# Mutating a minibinder against an AMMECR1 domain-containing protein

The target is an AMMECR1 domain-containing protein from Lentisphaerota, possibly just one domain of it: MDNNRFSPEERRQLLNFVRQVITSHLCNGELPEIPAIPHLSEPGACFVTLKDFSGNLRGCIGNIEAFEPLGENLIRNAVNAATEDPRFPAVDWEEFSECTLELSILTSAKPIASPEEFVVGRDGIILRAANRGAVFLPQVAPEQHWDRETTLTYLARKAGLPADAWRNADARLFTFQAEVFGE

The starting binder has 71 residues: MSDEEYKRRFRRLLGELMELLIRESGMSRERAEKDRRMMEKYVIEFQIERVKKVRTVDDAFDLFLLFLPSF

Folding the sequences together gives this model.
């Protein structure tokens, strides 16, 4: 799994940058400058994840498709994960100071012809059907100890579809990979 | 039903769900308690309209899936 685009030092710089973005947003300060790290001026897509002090999900917003430079997408998703995830209230500074960050830097999603092409642990997975859809990031199924069929079944349910919808001929599956690192 | 009655029902169903996941899916008890507390902290307080629709353990599971990364 050699999707790694960033050195350990560059990963630390990115985590610090995202923390500064959220801190500045919450404190009505100036946004930090995007660091001079390779790939940030290239189109890219990411998810920014906040975890509370207990390690529970606190926010996770991102994009599958790259529509802007990765540095800009990091800023957008950082702010939105902290304040615009509809599952959670916005964090304030005190709560955010106790959160940890995780970044997922994505490859382009590609359609797959059959469920067997989805590899648990390597791939993130997207289901689209009946104007609905859902995504699991690559780390989700391993963290939950799900096999492929279990993951796809729960992906369909997450999308609000019948549990077996991923088997239907009109279901569209896509995979992607992510470079995942956190604080 | 009052909001408090809906919340009590949800807490009970969530507890049943976590025991089911431990037994049937191999989820560790440590992970189940962590997930249960997250759901209680965020879902009950901030998603009452979704909570009111949870009548079964299966309904509770669907809500749990929404609270996995990503949105």
């Amino acid at each position: 799994m050699d999707n790694n685009r960033f050195s350990p030092e560059e990963r630390r710089q990115l985590l610090n940058f995202v923390r500064q973005v959220i801190t500045s947003h919450l404190c009505n300060g100036e946004l930090p400058e995007i660091p001079a790290i390779p790939h940030l001026s290239e189109p890219g897509a990411c998810f920014v994840t906040l975890k509370d002090f207990s390690g529970n999900l606190r926010g996770c917003i991102g994009n599958i498709e790259a529509f802007e430079p990765l540095g800009e997408n990091l800023i957008r998703n950082a702010v939105n994960a902290a304040t615009e995830d509809p599952r959670f209230p916005a964090v304030d500074w005190e709560e955010f100071s106790e959160c940890t960050l995780e970044l997922s830097i994505l490859t382009s999603a590609k359609p797959i012809a059959s469920p067997e092409e989805f590899v648990v642990g390597r791939d993130g997975i997207i289901l689209r059907a009946a104007n609905r859809g859902a995504v699991f990031l690559p780390q989700v199924a391993p963290e939950q100890h799900w096999d492929r069929e279990t993951t796809l079944t729960y992906l369909a349910r997450k999308a609000g579809l019948p549990a077996d919808a991923w088997r239907n001929a009109d279901a569209r599956l896509f995979t992607f990979q992510a470079e995942v690192f956190g604080e | 039903m009052s909001d408090e009655e809906y919340k009590r029902r949800f807490r009970r169903l969530l507890g049943e769900l976590m025991e089911l996941l431990i037994r049937e899916s191999g989820m560790s008890r440590e992970r189940a308690e962590k997930d249960r507390r997250m759901m209680e902290k965020y879902v009950i307080e901030f998603q009452i309209e979704r909570v009111k629709k949870v009548r079964t353990v299966d309904d509770a599971f669907d809500l749990f899936l929404l609270f996995l990364p990503s949105f």

All structures and outcomes here are model predictions, not experimental results.

The target site includes a loop carrying Pro86, Arg87, Phe88 and Pro89, a largely nonpolar patch around Phe47, Cys60, Ile61, Val135 and Phe136, and a helix presenting Tyr154, Arg157 and Lys158. The binder's helix 2 runs past target Asn56 and Pro89, its helix 4 lies against Tyr154 and Arg157, and its tail, residues 68 to 71, reaches the nonpolar patch. Each mutant is compared with the parent sequence, meaning the best design so far.

## Arg31Val/Phe61Tyr

Binder Arg31, in helix 2, hydrogen-bonds to the backbone of target Glu143, while Phe61, in helix 4, rests against target Tyr154 and Arg157. According to the structural model, this pair decreases binding, so it is dropped. No reliable pose emerges. Valine cannot make arginine's side-chain hydrogen bond, and tyrosine adds a hydroxyl that needs a partner, so either could be responsible.

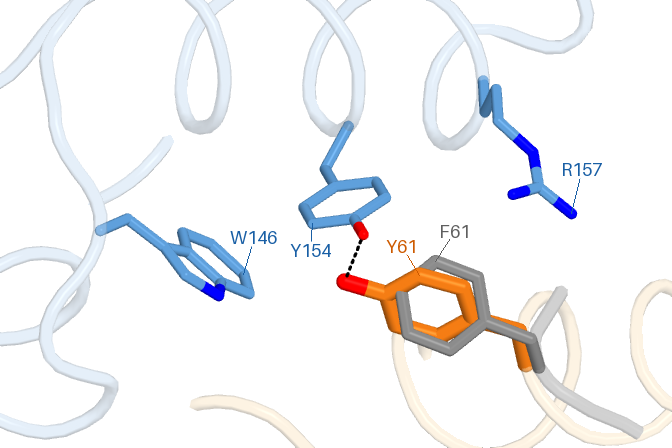
Phe61Tyr near target Trp146, Tyr154 and Arg157, with the old side chain gray, the new one orange and target residues blue. Dashes in these pictures mark polar contacts in a single prediction; the discussion ignores those that don't recur across predictions.

## Phe61Tyr/Phe71Val

Phe61Tyr now accompanies a mutation of the binder's terminal Phe71, which contacts target Ile61, Pro86 and Arg87 and shares a backbone hydrogen bond with Cys60. On this prediction, binding would be weaker, and the parent sequence stays. The binding geometry is uncertain. Valine may cover too little surface, although Phe61Tyr, common to both mutants so far, is also suspect.

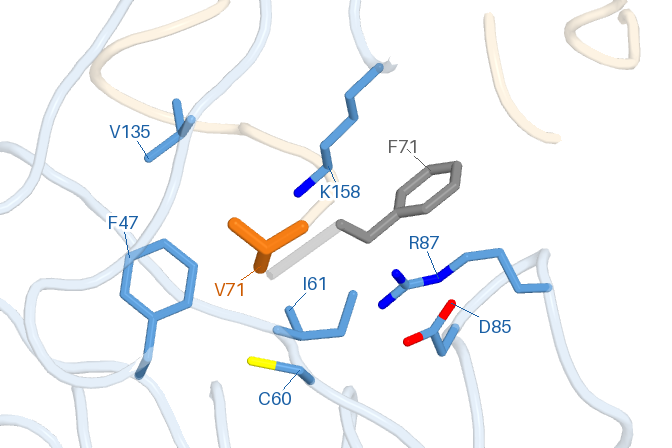
Phe71Val beside target Cys60, Ile61 and Arg87.

## Ser70Pro/Phe71Trp

Both mutations are in the binder's tail. Ser70 touches target Phe47 and Leu137 and hydrogen-bonds through its backbone to Lys158, while Phe71 covers Ile61, Pro86 and Arg87. The predicted effect on binding is an improvement, and this becomes the parent sequence.

Pro70 keeps serine's contacts and adds target Cys60, Val135 and Phe136. Trp71 retains phenylalanine's partners, and binder Gln47 gains packing and a hydrogen bond with target Arg87. Proline plausibly fills the nonpolar patch and stiffens the tail, while tryptophan offers a broader ring, but their contributions cannot be separated.

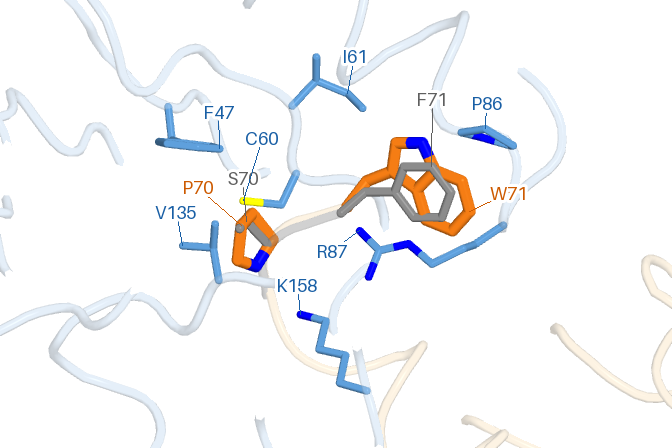
Ser70Pro/Phe71Trp among target Phe47, Cys60, Ile61, Arg87 and Val135.

## Lys34Gly/Leu65Met

Binder Lys34, in helix 2, lies against target Gly55 and Asn56, and Leu65, in helix 4, meets Trp146, Tyr154 and Arg157. With these mutations installed, the binder is expected to be inferior, and neither is kept. The model cannot place it with confidence. Glycine may loosen the helix, or flexible methionine may fit the aromatic surface less well than leucine.

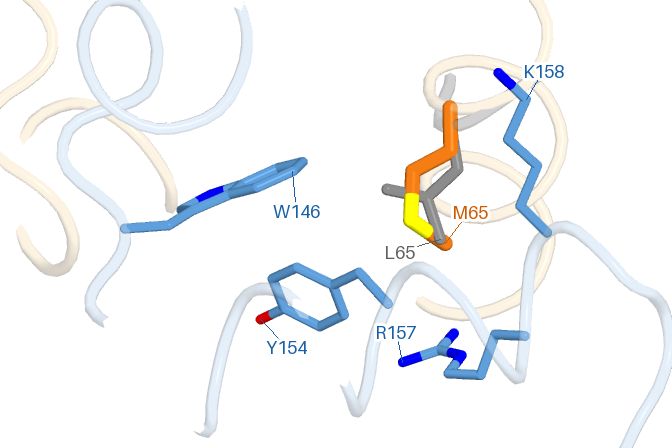
Leu65Met beside target Trp146, Tyr154, Arg157 and Lys158.

## Arg31Pro/Phe46Trp

In helix 2, binder Arg31 now only grazes target Glu143 and Gln144, while Phe46 sits on Pro89. Modelled binding trails that of the parent sequence, which stays. Pro31 brushes target His145, Trp46 still meets Pro89, and binder Gln47 stops packing against Arg87. That loss might reflect a local shift caused by either mutation.

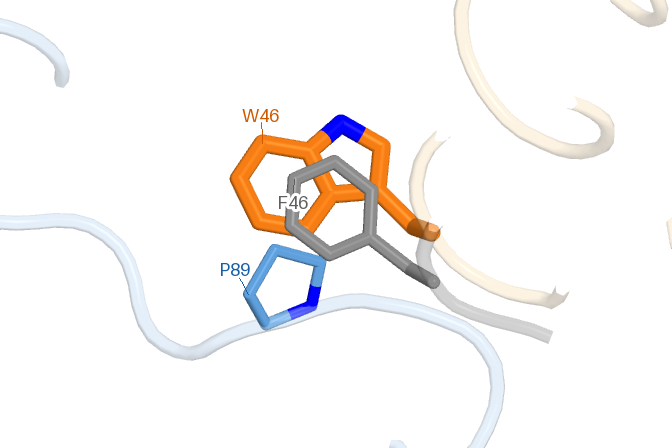
Phe46Trp next to target Pro89.

## Phe67Ile/Pro70Ile

Binder Phe67 ends helix 4 against target Arg87 and Phe88, and Pro70 occupies the patch around Phe47 and Val135. The model has binding decreasing sharply, so the pair is discarded. There is no dependable pose to inspect. Both replacements are hydrophobic, which suggests that ring shape or backbone geometry matters at one or both positions.

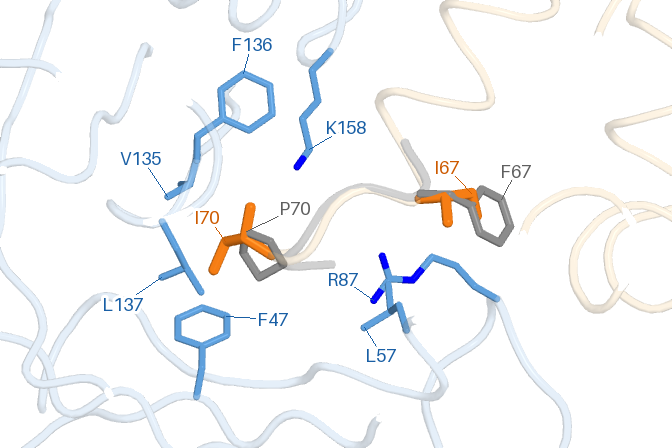
Phe67Ile/Pro70Ile with target Phe47, Arg87, Val135 and Leu137.

## Phe46Glu/Pro69Gly

Binder Phe46 covers target Pro89, and Pro69, in the tail, nestles against Leu57, Cys60 and Val140. These mutations are predicted to weaken binding and are not carried forward. The complex is poorly defined, but glutamate would bring charge to a nonpolar contact, and glycine would remove packing surface while freeing the tail.

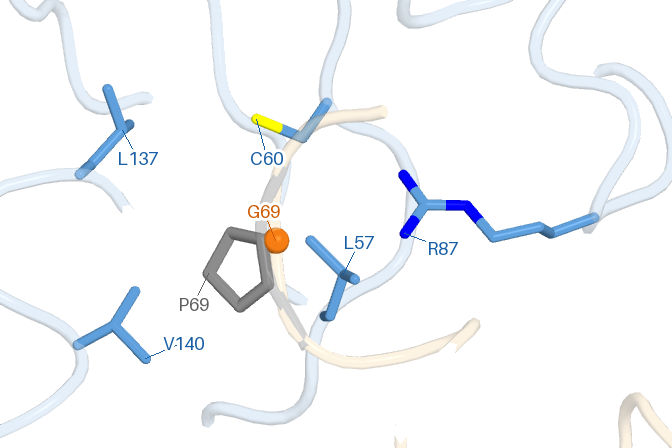
Pro69Gly near target Leu57, Cys60 and Val140.

## Phe64Met/Pro70Asp

Binder Phe64, in helix 4, hardly reaches target Gln144, whereas Pro70 contacts Phe47, Cys60, Val135, Phe136 and Leu137. The computed effect is a large reduction in binding, and the parent sequence stands. No trustworthy pose results. The cost of burying aspartate among nonpolar groups is a likely reason, though Phe64Met may contribute.

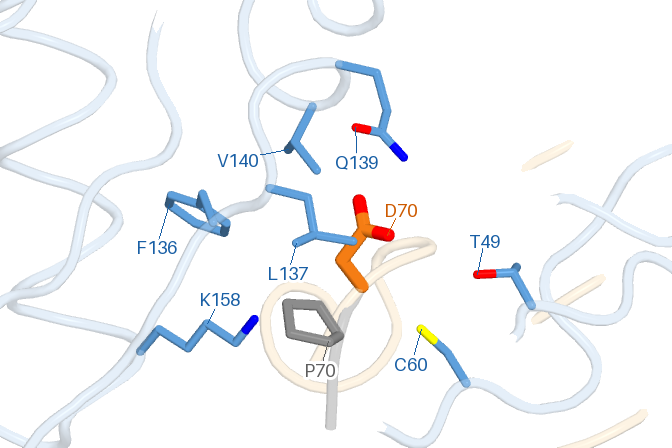
Pro70Asp near target Cys60, Phe136, Leu137 and Lys158.

## Ile44Pro/Asp58Glu

Binder Ile44, late in helix 2, has no consistent target contact. Asp58, in helix 4, holds target Arg157 through a salt bridge and a backbone hydrogen bond. With both mutations, the design is predicted to be a superior binder and becomes the parent sequence.

Glu58 keeps both interactions, and Pro44 still lacks a steady partner. Binder Tyr42 switches its hydrogen bond from target Asp52 to Arg58 and picks up Pro89, while the Lys34 backbone bonds to target Asn56. Binder Lys41 loses a salt bridge to Asp52, and Gln47 loses its hydrogen bond to Arg87. Helix 2 may have resettled, but either the proline or glutamate's longer reach could underlie the gain.

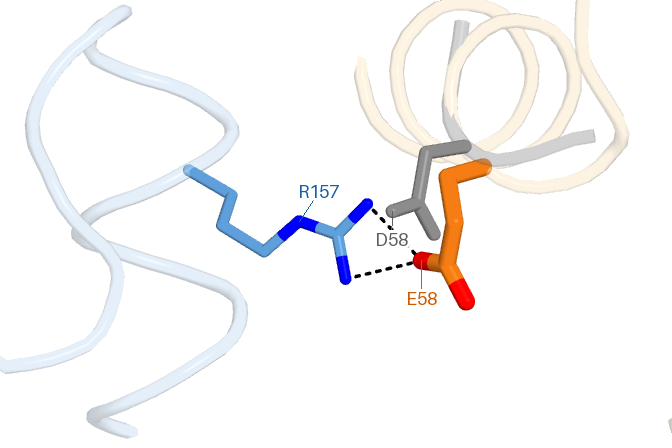
Asp58Glu beside target Arg157.

## Met38His/Phe46Trp

Along helix 2, binder Met38 touches target Asn56, and Phe46 now spans Arg87, Phe88 and Pro89. Predicted binding resembles that of the parent sequence, which is retained. His38 keeps the Asn56 contact and hydrogen-bonds to the target's Leu57 backbone, but Trp46 meets only Pro89. Binder Glu58 loses its salt bridge, and Lys34 trades its bond to Asn56 for packing. The gains and losses may cancel.

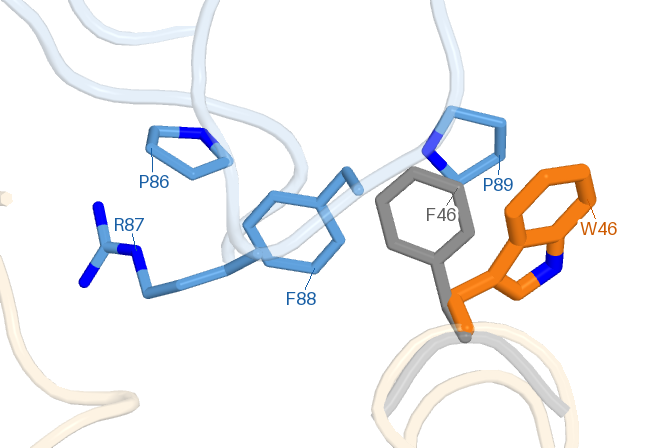
Phe46Trp with target Pro86, Arg87, Phe88 and Pro89.

## Glu58Asp/Pro70Trp

Binder Glu58 pairs with target Arg157, and Pro70 sits in the nonpolar patch. According to the model, these mutations greatly decrease binding, so both are dropped. No convincing pose is found. Aspartate made the same Arg157 contacts earlier, so suspicion falls mainly on tryptophan being too bulky for position 70.

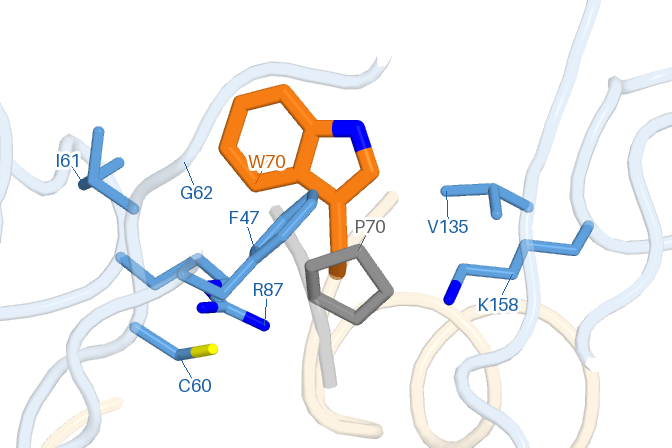
Pro70Trp among target Phe47, Cys60, Ile61 and Val135.

## Asp35Glu/Phe46Tyr

Binder Asp35, in helix 2, skims target Asn56, while Phe46 lies across Arg87, Phe88 and Pro89. On this prediction, binding would be about the same, and the parent sequence stays. Glu35 remains peripheral, and Tyr46 contacts only Pro89. An aromatic ring against that proline may be most of what position 46 needs.

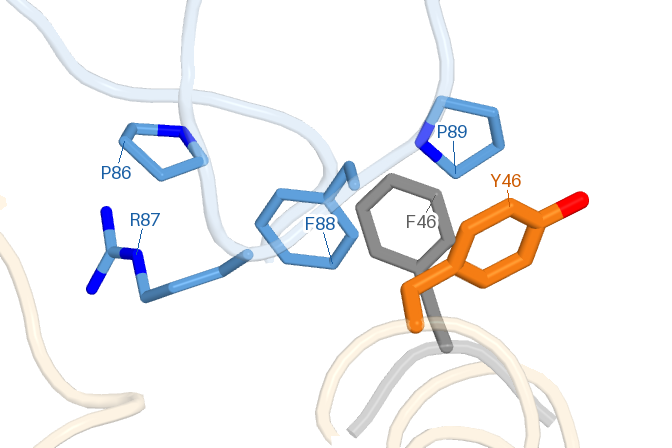
Phe46Tyr with target Pro86, Arg87, Phe88 and Pro89.

## Phe46Ile/Phe67Asp

Both binder phenylalanines lean on target Arg87 and Phe88, with Phe46 also reaching Pro89. The modelled effect is a steep reduction in binding, and the pair is rejected. The new contacts cannot be read reliably. Removing both rings probably strips packing from this loop, and an acid near Arg87 does not appear to compensate.

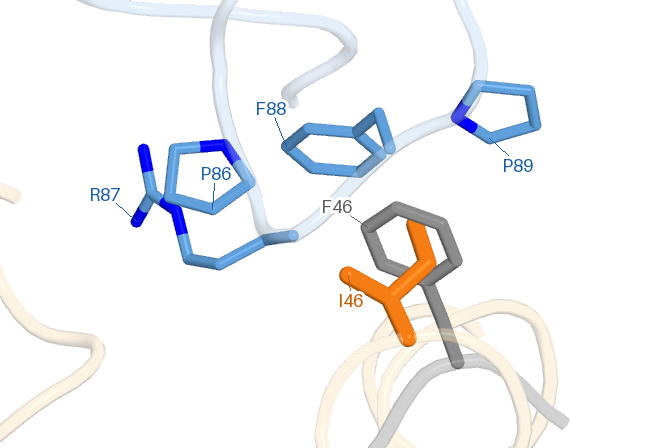
Phe46Ile beside target Arg87, Phe88 and Pro89.

## Val43Ala/Phe64Lys

Binder Val43, in helix 2, makes no lasting target contact, and Phe64 just brushes target Gln144. With these mutations installed, the design is expected to bind better, and it becomes the parent sequence. Ala43 and Lys64 are as peripheral as their predecessors, and binder Tyr42 loses its packing against target Arg58, so the contacts do not explain the gain. Lysine might simply suit the interface edge better.

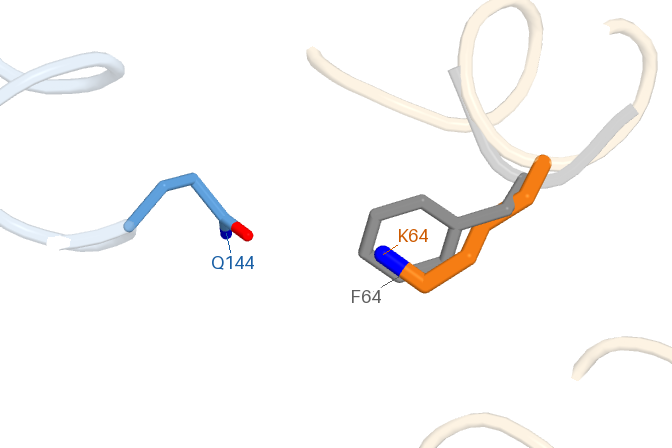
Phe64Lys near target Gln144.

## Leu68Arg/Pro70Gln

In the binder's tail, Leu68 contacts target Phe136 and Trp146, and its backbone bonds to Arg87 and Lys158. Pro70 now rests on Phe47, Val135 and Leu137. Computed binding falls far behind that of the parent sequence, which is kept. The pose is unresolved, but both mutations bring polar groups to nonpolar surfaces, and arginine may also repel target Arg87 and Lys158.

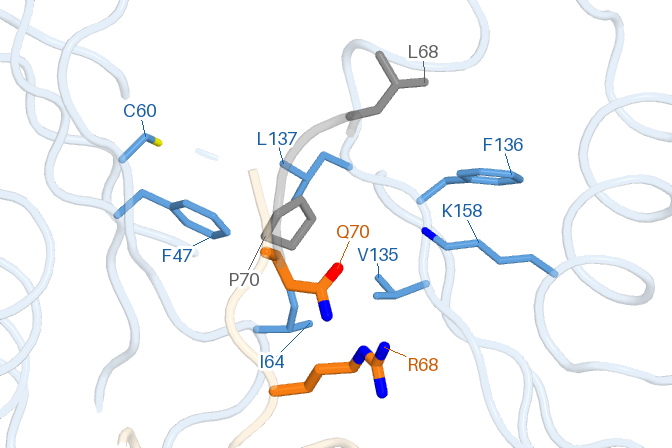
Leu68Arg/Pro70Gln with target Phe47, Phe136, Leu137 and Lys158.

## Lys34Ser/Leu65Val

The backbone of binder Lys34 bonds to target Asn56, and Leu65 contacts Trp146, Tyr154, Arg157 and Lys158. The model predicts a large decrease in binding, so neither mutation is kept. Ser34 adds a hydrogen bond to Asn56, and binder Leu68 gains target Gln144. Val65 keeps Tyr154 and Lys158 and gains Phe136, but loses Trp146 and Arg157. Since methionine also appeared in a losing pair, leucine's particular shape may matter, though Lys34 was replaced both times too.

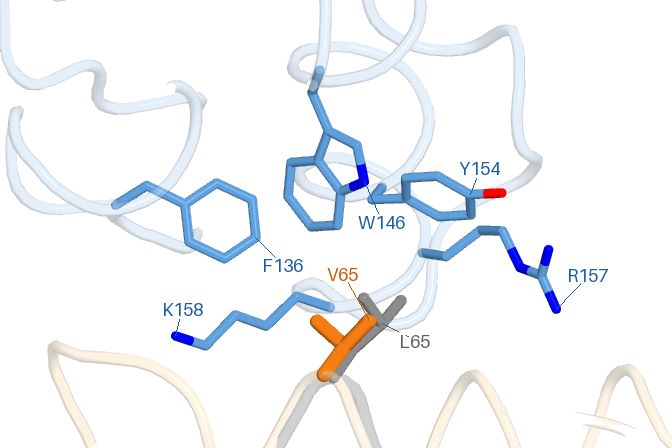
Leu65Val among target Phe136, Trp146, Tyr154, Arg157 and Lys158.

## The resulting design and what the target wants

The best design carries Val43Ala/Ile44Pro/Asp58Glu/Phe64Lys/Ser70Pro/Phe71Trp. It is predicted to bind far better than the start, with a confidently modelled interface.

Its sequence is: MSDEEYKRRFRRLLGELMELLIRESGMSRERAEKDRRMMEKYAPEFQIERVKKVRTVEDAFDLKLLFLPPW

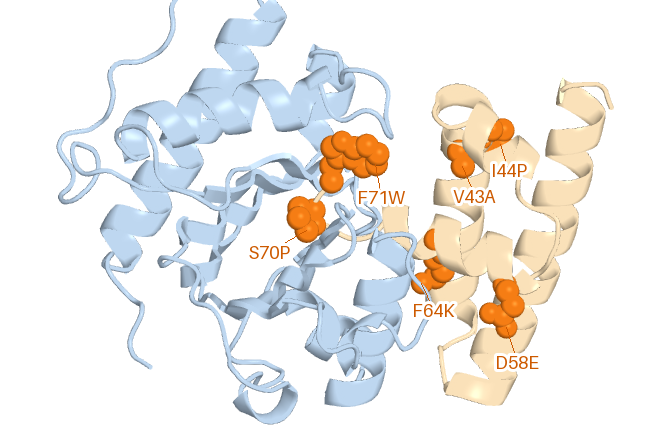
The final complex, with the target pale blue, the binder pale orange and side chains that differ from the start as orange spheres.

The predictions favor a stiff, hydrophobic binder tail: leucine at 68, prolines at 69 and 70, and a large aromatic at 71, with backbone hydrogen bonds to target Cys60, Arg87 and Lys158. Every mutant that replaces Pro70 fares far worse, although each carries a second mutation.

On the binder's helices, they favor aromatic rings at 42, 46 and 67 against the target's Arg87 to Pro89 loop, Phe61 and Leu65 against target Tyr154, and acids at 58 and 62 for target Arg157. Binder positions 43, 44 and 64 make little contact and leave room for change. The things to avoid, on these predictions, are polar or bulky replacements for Pro70, charge or glycine in the tail, and loss of the rings that cover the target loop.